Q: The target is a nuclear transport factor 2 family protein from Pseudonocardia: MTDEPIRTFLDALHSGDPERMQAVLADDVVLNSPILDDPIIGSGPATAVLGLLSSIIDDLTFGEVLTGEVHVAVHLTGTVDAHPIEAVDHLEFDPAGRVRTMTVLARPLAAVVALQNRLAPTLGAPALALVPEGAGGAGASA

The starting nanobody, numbered sequentially along its chain, is: QVQLQESGGGLVQAGGSLRLSCAASGSIFSSDAMGWYRQAPGKQREFVAISLGTLTNPAGSVKGRFTISRDNAKNTVYLQMNSLEPEDTAVYYCNVIAGNDLYWGQGTQVTVSA

Predicted complex (target, then binder):
Amino acid sequence: MTDEPIRTFLDALHSGDPERMQAVLADDVVLNSPILDDPIIGSGPATAVLGLLSSIIDDLTFGEVLTGEVHVAVHLTGTVDAHPIEAVDHLEFDPAGRVRTMTVLARPLAAVVALQNRLAPTLGAPALALVPEGAGGAGASA
Amino acid sequence: QVQLQESGGGLVQAGGSLRLSCAASGSIFSSDAMGWYRQAPGKQREFVAISLGTLTNPAGSVKGRFTISRDNAKNTVYLQMNSLEPEDTAVYYCNVIAGNDLYWGQGTQVTVSA
């Protein structure tokens, strides 16, 4: 695989432009989020969600690109509500050089929870609270 | 199938405010993404703000100054622009993503004088 499809996808994602983003996605693209069990399917829905994610994640920066025979992995970093987030976009391209499958893997837990809580009302994911172990008996009244 | 009409642009002095509106005709749902973009002469189109479902989010460059809001009963999205700067001068476009189809408005000019 040449690096042109990879570069075109990363440029589109960084641009925030929905027309450029949809152009690099297969019509039947499957987007697997780090949050939802069910995939987001279709270039329109995926474009909308990726646009929203790009607006939530501050200072989105691409790191190393790892190219396998079939898949590409792109390291990226940013910030969600002051939580540093680190992610890998795991991509499969179709023969036309458009993304057919995209799986987003992200860390650390606190940043992923912050992301989920920003998306909860839109994507149907529940809002979460992190409670440290050993914070039990937080109040006799509680 | 979806038609978009922006309004509310104009000339304003630096530090002023404007409110843009974008009314959509045709079949759209509250789950369809609506957004604002802008393009200054000689520059690429730039993301400004997005509304998807109940979530709204401005771009980082305008966070704190611009607010997107949505009235689903009227199929209308708004962009409240405060503390305007000459660098905000551009044509502002409304966008809707419905299914796999992207729709754009014709644009409304915003000009911010020093």

A: All structures and outcomes discussed here are computed predictions, not laboratory measurements.

Q: What does N95T do in the binder's CDR3?

A: It is predicted to impair binding, so the starting design remains the reference, the best so far. Asn95 grazes target Pro18, while threonine makes no lasting contact. So faint a contact explains little.

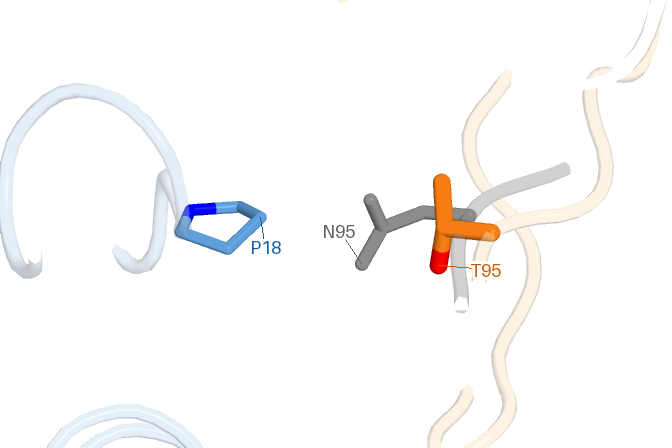
N95T beside target Pro18, with the old side chain gray, the new one orange and the target blue. Throughout, dashed lines are the polar contacts of just the one model drawn; the text follows the consensus of the predictions, so the two can differ.

Q: And L52S, in CDR2?

A: It scores below the reference. Binder Leu52 rests against target Ala48 and Thr122. Serine makes a backbone hydrogen bond to Thr122, which probably cannot repay the lost nonpolar packing.

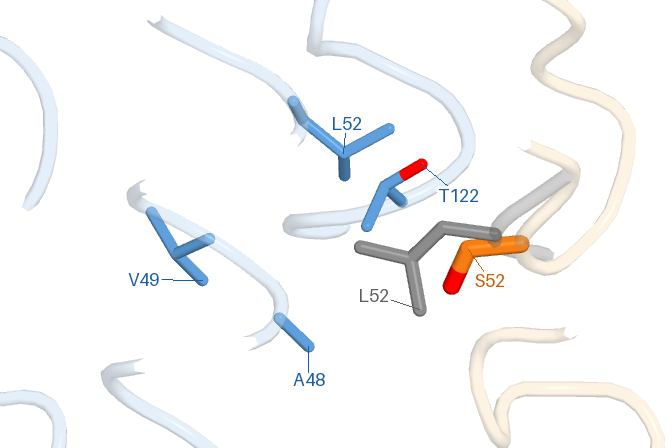
L52S with target Ala48, Val49, Leu52 and Thr122.

Q: What about L102Q, in CDR3?

A: It is expected to enhance affinity greatly, and this variant becomes the reference. Leucine lies against target Pro18, Glu19 and Gln22. Glutamine still packs with Pro18 and Glu19, and adds hydrogen bonds to Gln22 and the Pro18 backbone. An amide seems to suit this partly polar patch.

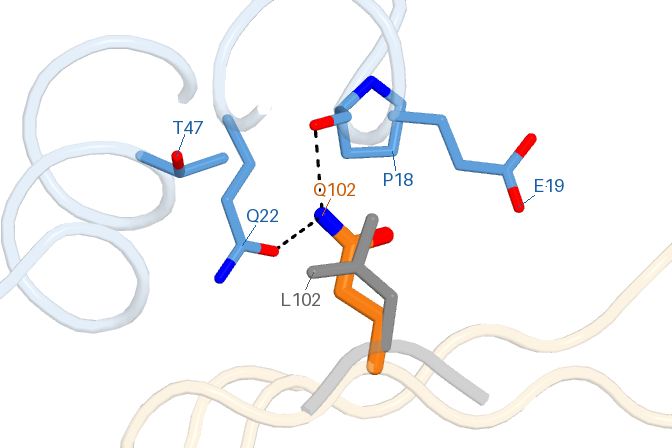
L102Q with target Pro18, Glu19, Gln22 and Thr47.

Q: How do T54G and N57H fare together in CDR2?

A: The variant is a poorer predicted binder. Thr54's hydrogen bond to the target's Pro121 backbone disappears, and His57 trades asparagine's bonds to target Ser55 and Arg118 for packing against target Leu52 and Ile56. Binder Leu55 shifts from target Leu52 to Pro121. The lost bonds may go uncompensated in this arrangement.

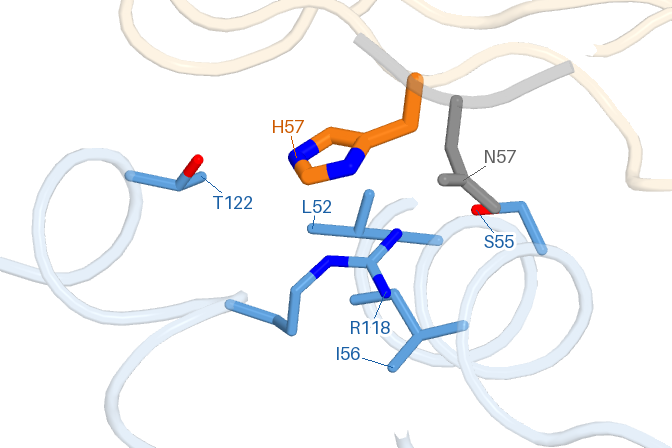
N57H with target Leu52, Ser55, Ile56 and Arg118.

Q: What happens with I97L and G99Y in CDR3?

A: They score far below the reference. Ile97 sits against target Gly44, Thr47 and Ala48, with Gly99 skimming Gly44 and Pro45. The variant docks differently: Leu97 meets target Ala48, Leu52 and Thr122, while Tyr99 reaches a patch including Pro18, Met21 and Thr47. The ring may not fit the original orientation, though neither mutation is isolated.

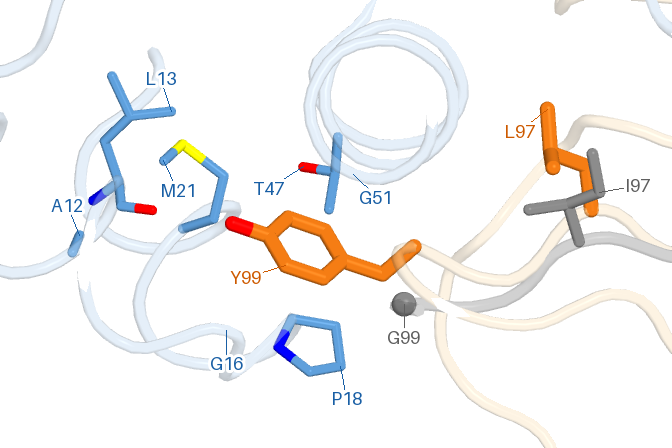
G99Y and I97L near target Pro18, Met21 and Thr47, with the old binder superimposed on the new pose.

Q: And T54G, L55G and N57H together?

A: This combination is predicted to improve binding and becomes the reference. Gly55 gives up leucine's packing against target Leu52, Arg118 and Leu119. Gly54 bonds backbone to backbone with target Pro121, while His57 touches target Leu52 and hydrogen-bonds to Thr122. Only L55G separates this from the earlier T54G and N57H variant, so it makes the difference in this setting, perhaps by letting the loop settle more flexibly.

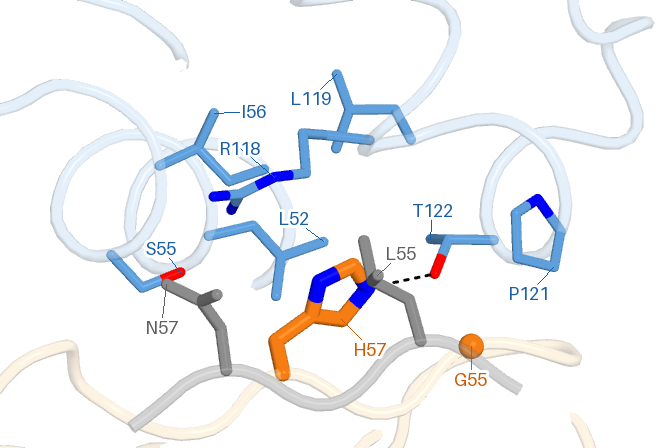
N57H and L55G with target Leu52, Arg118, Leu119, Pro121 and Thr122.

Q: What of L52R and H57F in CDR2, with N95H?

A: They are expected to reduce affinity sharply. No reliable binding arrangement emerges, so the new contacts are unknown. Arginine would bring charge to leucine's largely nonpolar site by target Ala48, and phenylalanine cannot make histidine's hydrogen bond to target Thr122, but any of the mutations could be responsible.

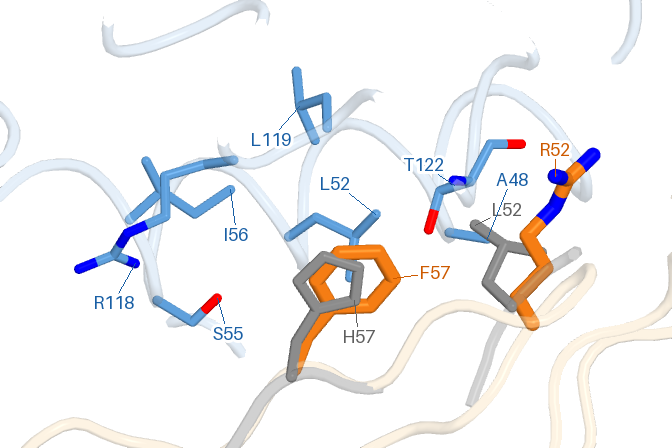
H57F and L52R overlaid on the earlier pose, near target Ala48, Leu52 and Thr122.

Q: How does D32F do in CDR1?

A: It scores below the reference. Neither side chain holds a steady target contact. Binder Gln102 loses its packing with target Glu19, but nothing at the mutated site explains the result.

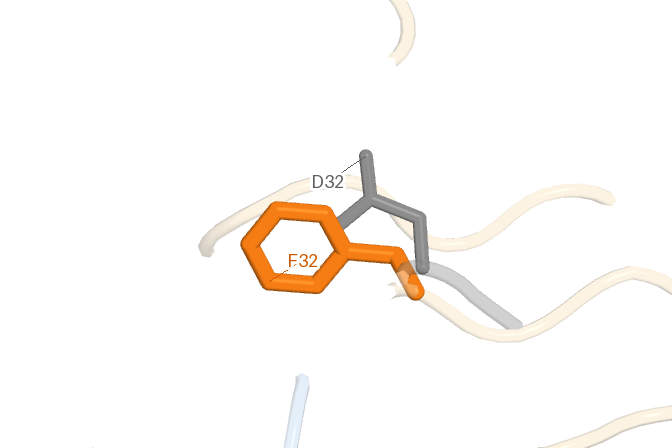
D32F, with no target residue near enough to draw.

Q: And D32F with P58D, in CDR2?

A: This is a much poorer predicted binder. Pro58 lightly touches target Ser55 in the reference, and the variant cannot be placed with confidence. The drop exceeds that of D32F alone, possibly because proline's rigidity helps shape CDR2.

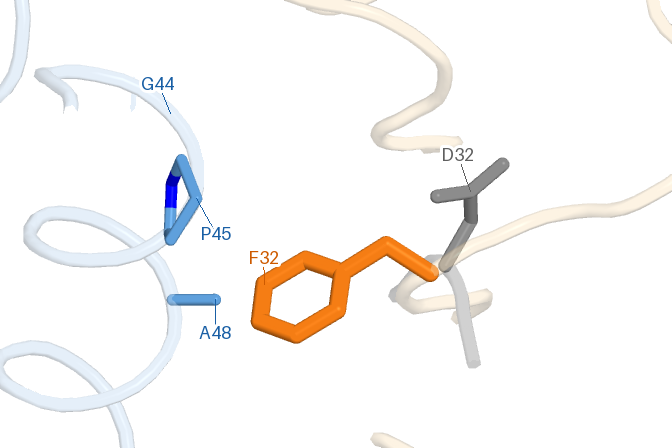
D32F overlaid on the earlier pose, near target Gly44, Pro45 and Ala48.

Q: What about pairing D32F with its neighbor S31I?

A: The pair is predicted to impair binding severely. Position 31 stays free of lasting contact, while Phe32 now reaches target Pro45 and Ala48. Meanwhile, binder Leu52 and Gly54 lose their backbone hydrogen bonds to target Thr122 and Pro121, suggesting that the new packing displaces CDR2.

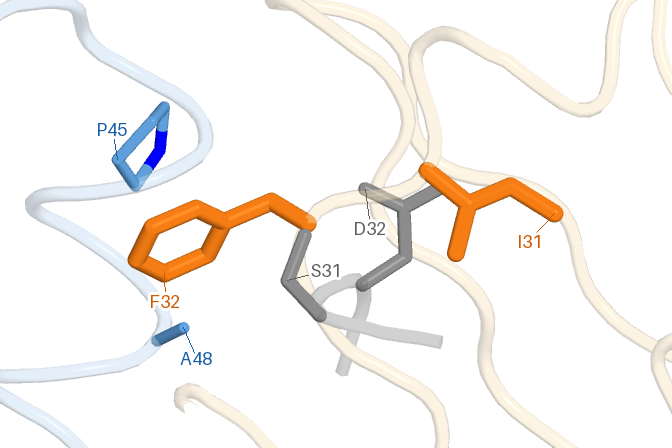
D32F and S31I with target Pro45 and Ala48.

Q: What comes of I50R in CDR2 with I97V in CDR3?

A: They are expected to reduce affinity. Arg50 keeps isoleucine's contact with target Leu52 and adds a hydrogen bond to the Ala48 backbone. The shorter Val97 retains target Gly44 but loses Thr47 and Ala48. Either reduced packing or charge beside a nonpolar surface could be the cost.

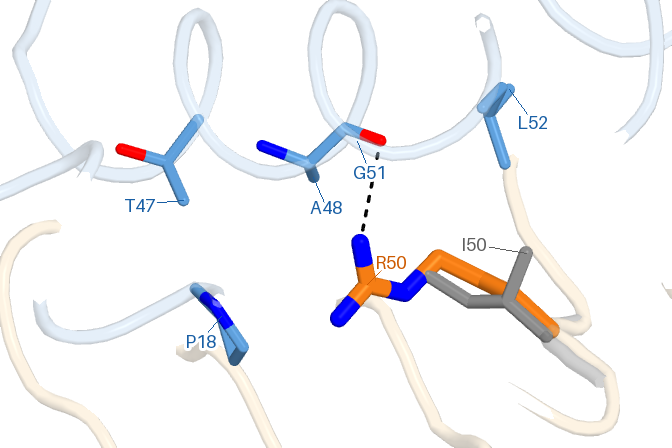
I50R with target Thr47, Ala48, Gly51 and Leu52.

Q: And G54P with G55S, in CDR2?

A: The variant scores far below the reference. Pro54 rests on target Pro121 but loses glycine's backbone bond, while Ser55 of the binder gains hydrogen bonds to target Thr122. Elsewhere, binder Asn100 and Trp104 lose hydrogen bonds to the side chains of target Ser43 and Glu19, respectively. A stiffer loop may unsettle the wider interface.

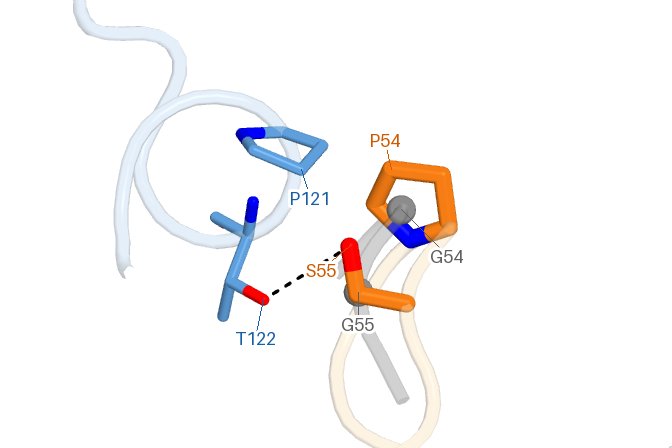
G55S and G54P with target Pro121 and Thr122.

Q: How about G99T and N100H in CDR3?

A: They make a far poorer predicted binder, with no dependable placement on the target. In the reference, Asn100 hydrogen-bonds to target Gln22 and Ser43 and to the backbones of Asp27, Ser43 and Gly44. Histidine may not fit that network, or threonine may crowd the space glycine leaves.

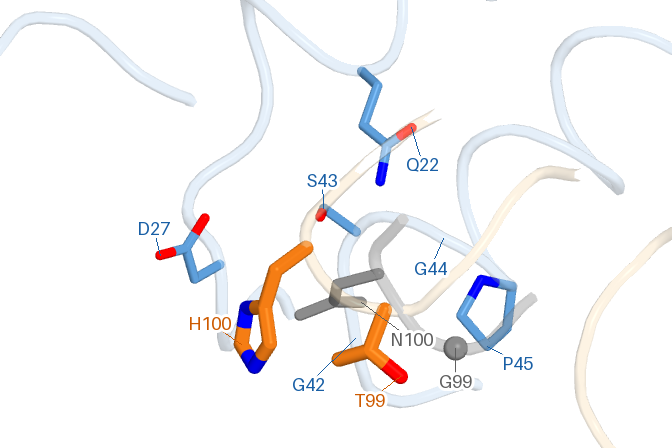
N100H and G99T with target Gln22, Asp27, Ser43 and Gly44.

Q: What do S30N and A33S do in CDR1?

A: They score above the reference and are carried forward. Position 30 has no stable contact before or after, and position 33 only brushes target Ala48 either way. Binder Gln102 swaps packing against target Glu19 for a bond to its backbone, and binder Trp104 loses contact with Glu19. These shifts do not clearly explain the gain.

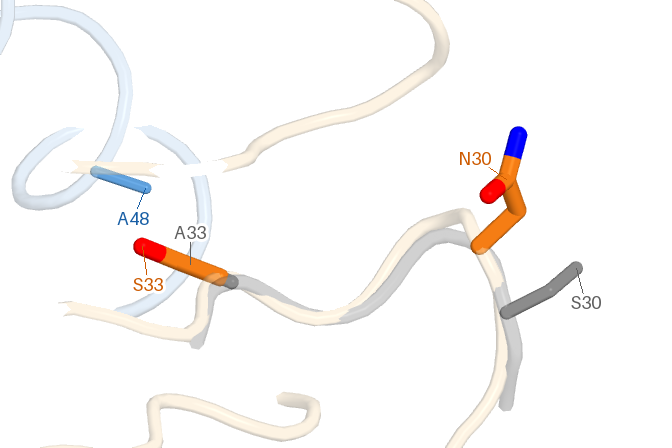
A33S and S30N with target Ala48.

Q: And L52I, I97M and G99S together?

A: They are expected to reduce affinity substantially. Ile52 and Met97 both lose their predecessors' packing against target Ala48, while Ser99 makes the same glancing contacts as glycine. Binder Gln102 also loses its bond to the target's Glu19 backbone. Uncovering Ala48 is a plausible cause.

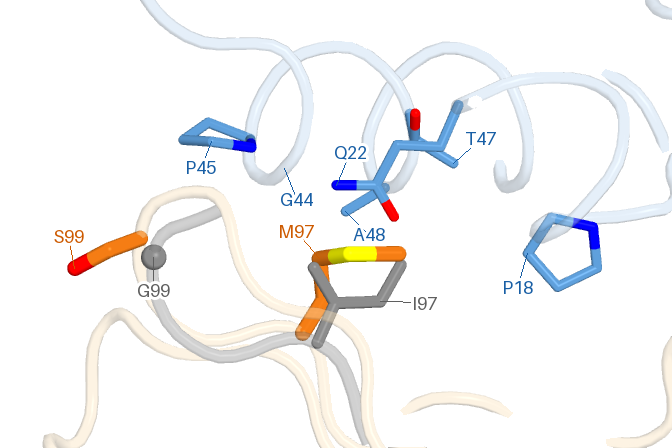
I97M and G99S with target Gly44, Pro45, Thr47 and Ala48.

Q: What about L52W, G53H and G54N in CDR2?

A: They are predicted to impair binding greatly. Trp52 keeps leucine's packing partners and adds target Pro45, Val49 and Leu52, and His53 leans on target Thr122. However, the backbone bonds from positions 52 and 54 to target Thr122 and Pro121 vanish. The added bulk probably holds the loop's backbone away.

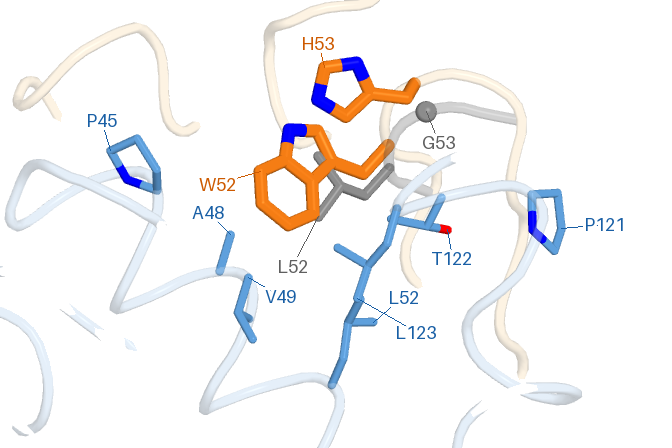
L52W and G53H with target Pro45, Ala48, Val49, Leu52, Pro121 and Thr122.

Q: Which design is best overall?

A: The one carrying S30N, A33S, T54G, L55G, N57H and L102Q. It is a far better predicted binder than the start, with a confidently modelled interface: QVQLQESGGGLVQAGGSLRLSCAASGSIFNSDSMGWYRQAPGKQREFVAISLGGGTHPAGSVKGRFTISRDNAKNTVYLQMNSLEPEDTAVYYCNVIAGNDQYWGQGTQVTVSA

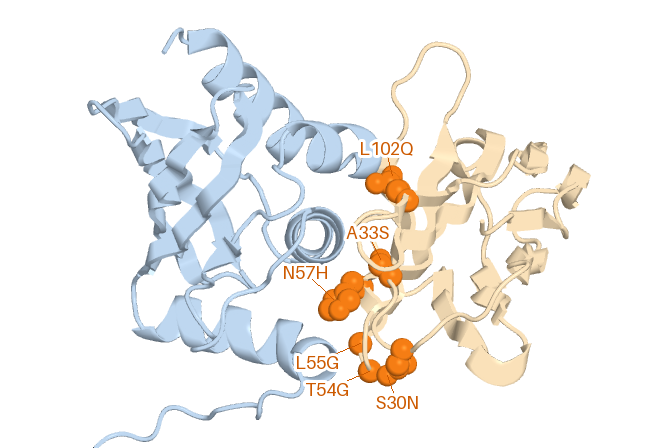
The final complex, with the target pale blue, the binder pale orange and side chains that differ from the start as orange spheres.

Q: What does this target want from a binder?

A: In CDR3, the predictions favor amides that hydrogen-bond: Gln102, the clearest single gain, against target Pro18, Glu19 and Gln22, and Asn100 around target Ser43. They also favor medium-sized nonpolar side chains, with binder Ile50, Leu52 and Ile97 covering the target helix around Ala48. In CDR2, Gly54 and Gly55 go well with His57, allowing hydrogen bonds to target Pro121 and Thr122.

The framework adds contacts that no variant probes directly: Tyr37 and Trp104 on target Pro18, Phe47 on target Ser54 and Ser55, and Arg45 in salt bridges with target Asp17 and Glu19.

The predictions disfavor combinations that enlarge the binder's glycines at 53 to 55 or 99, put arginine at 50 or 52, or include Phe32. Extra packing does not appear to pay when it costs CDR2 its backbone hydrogen bonds.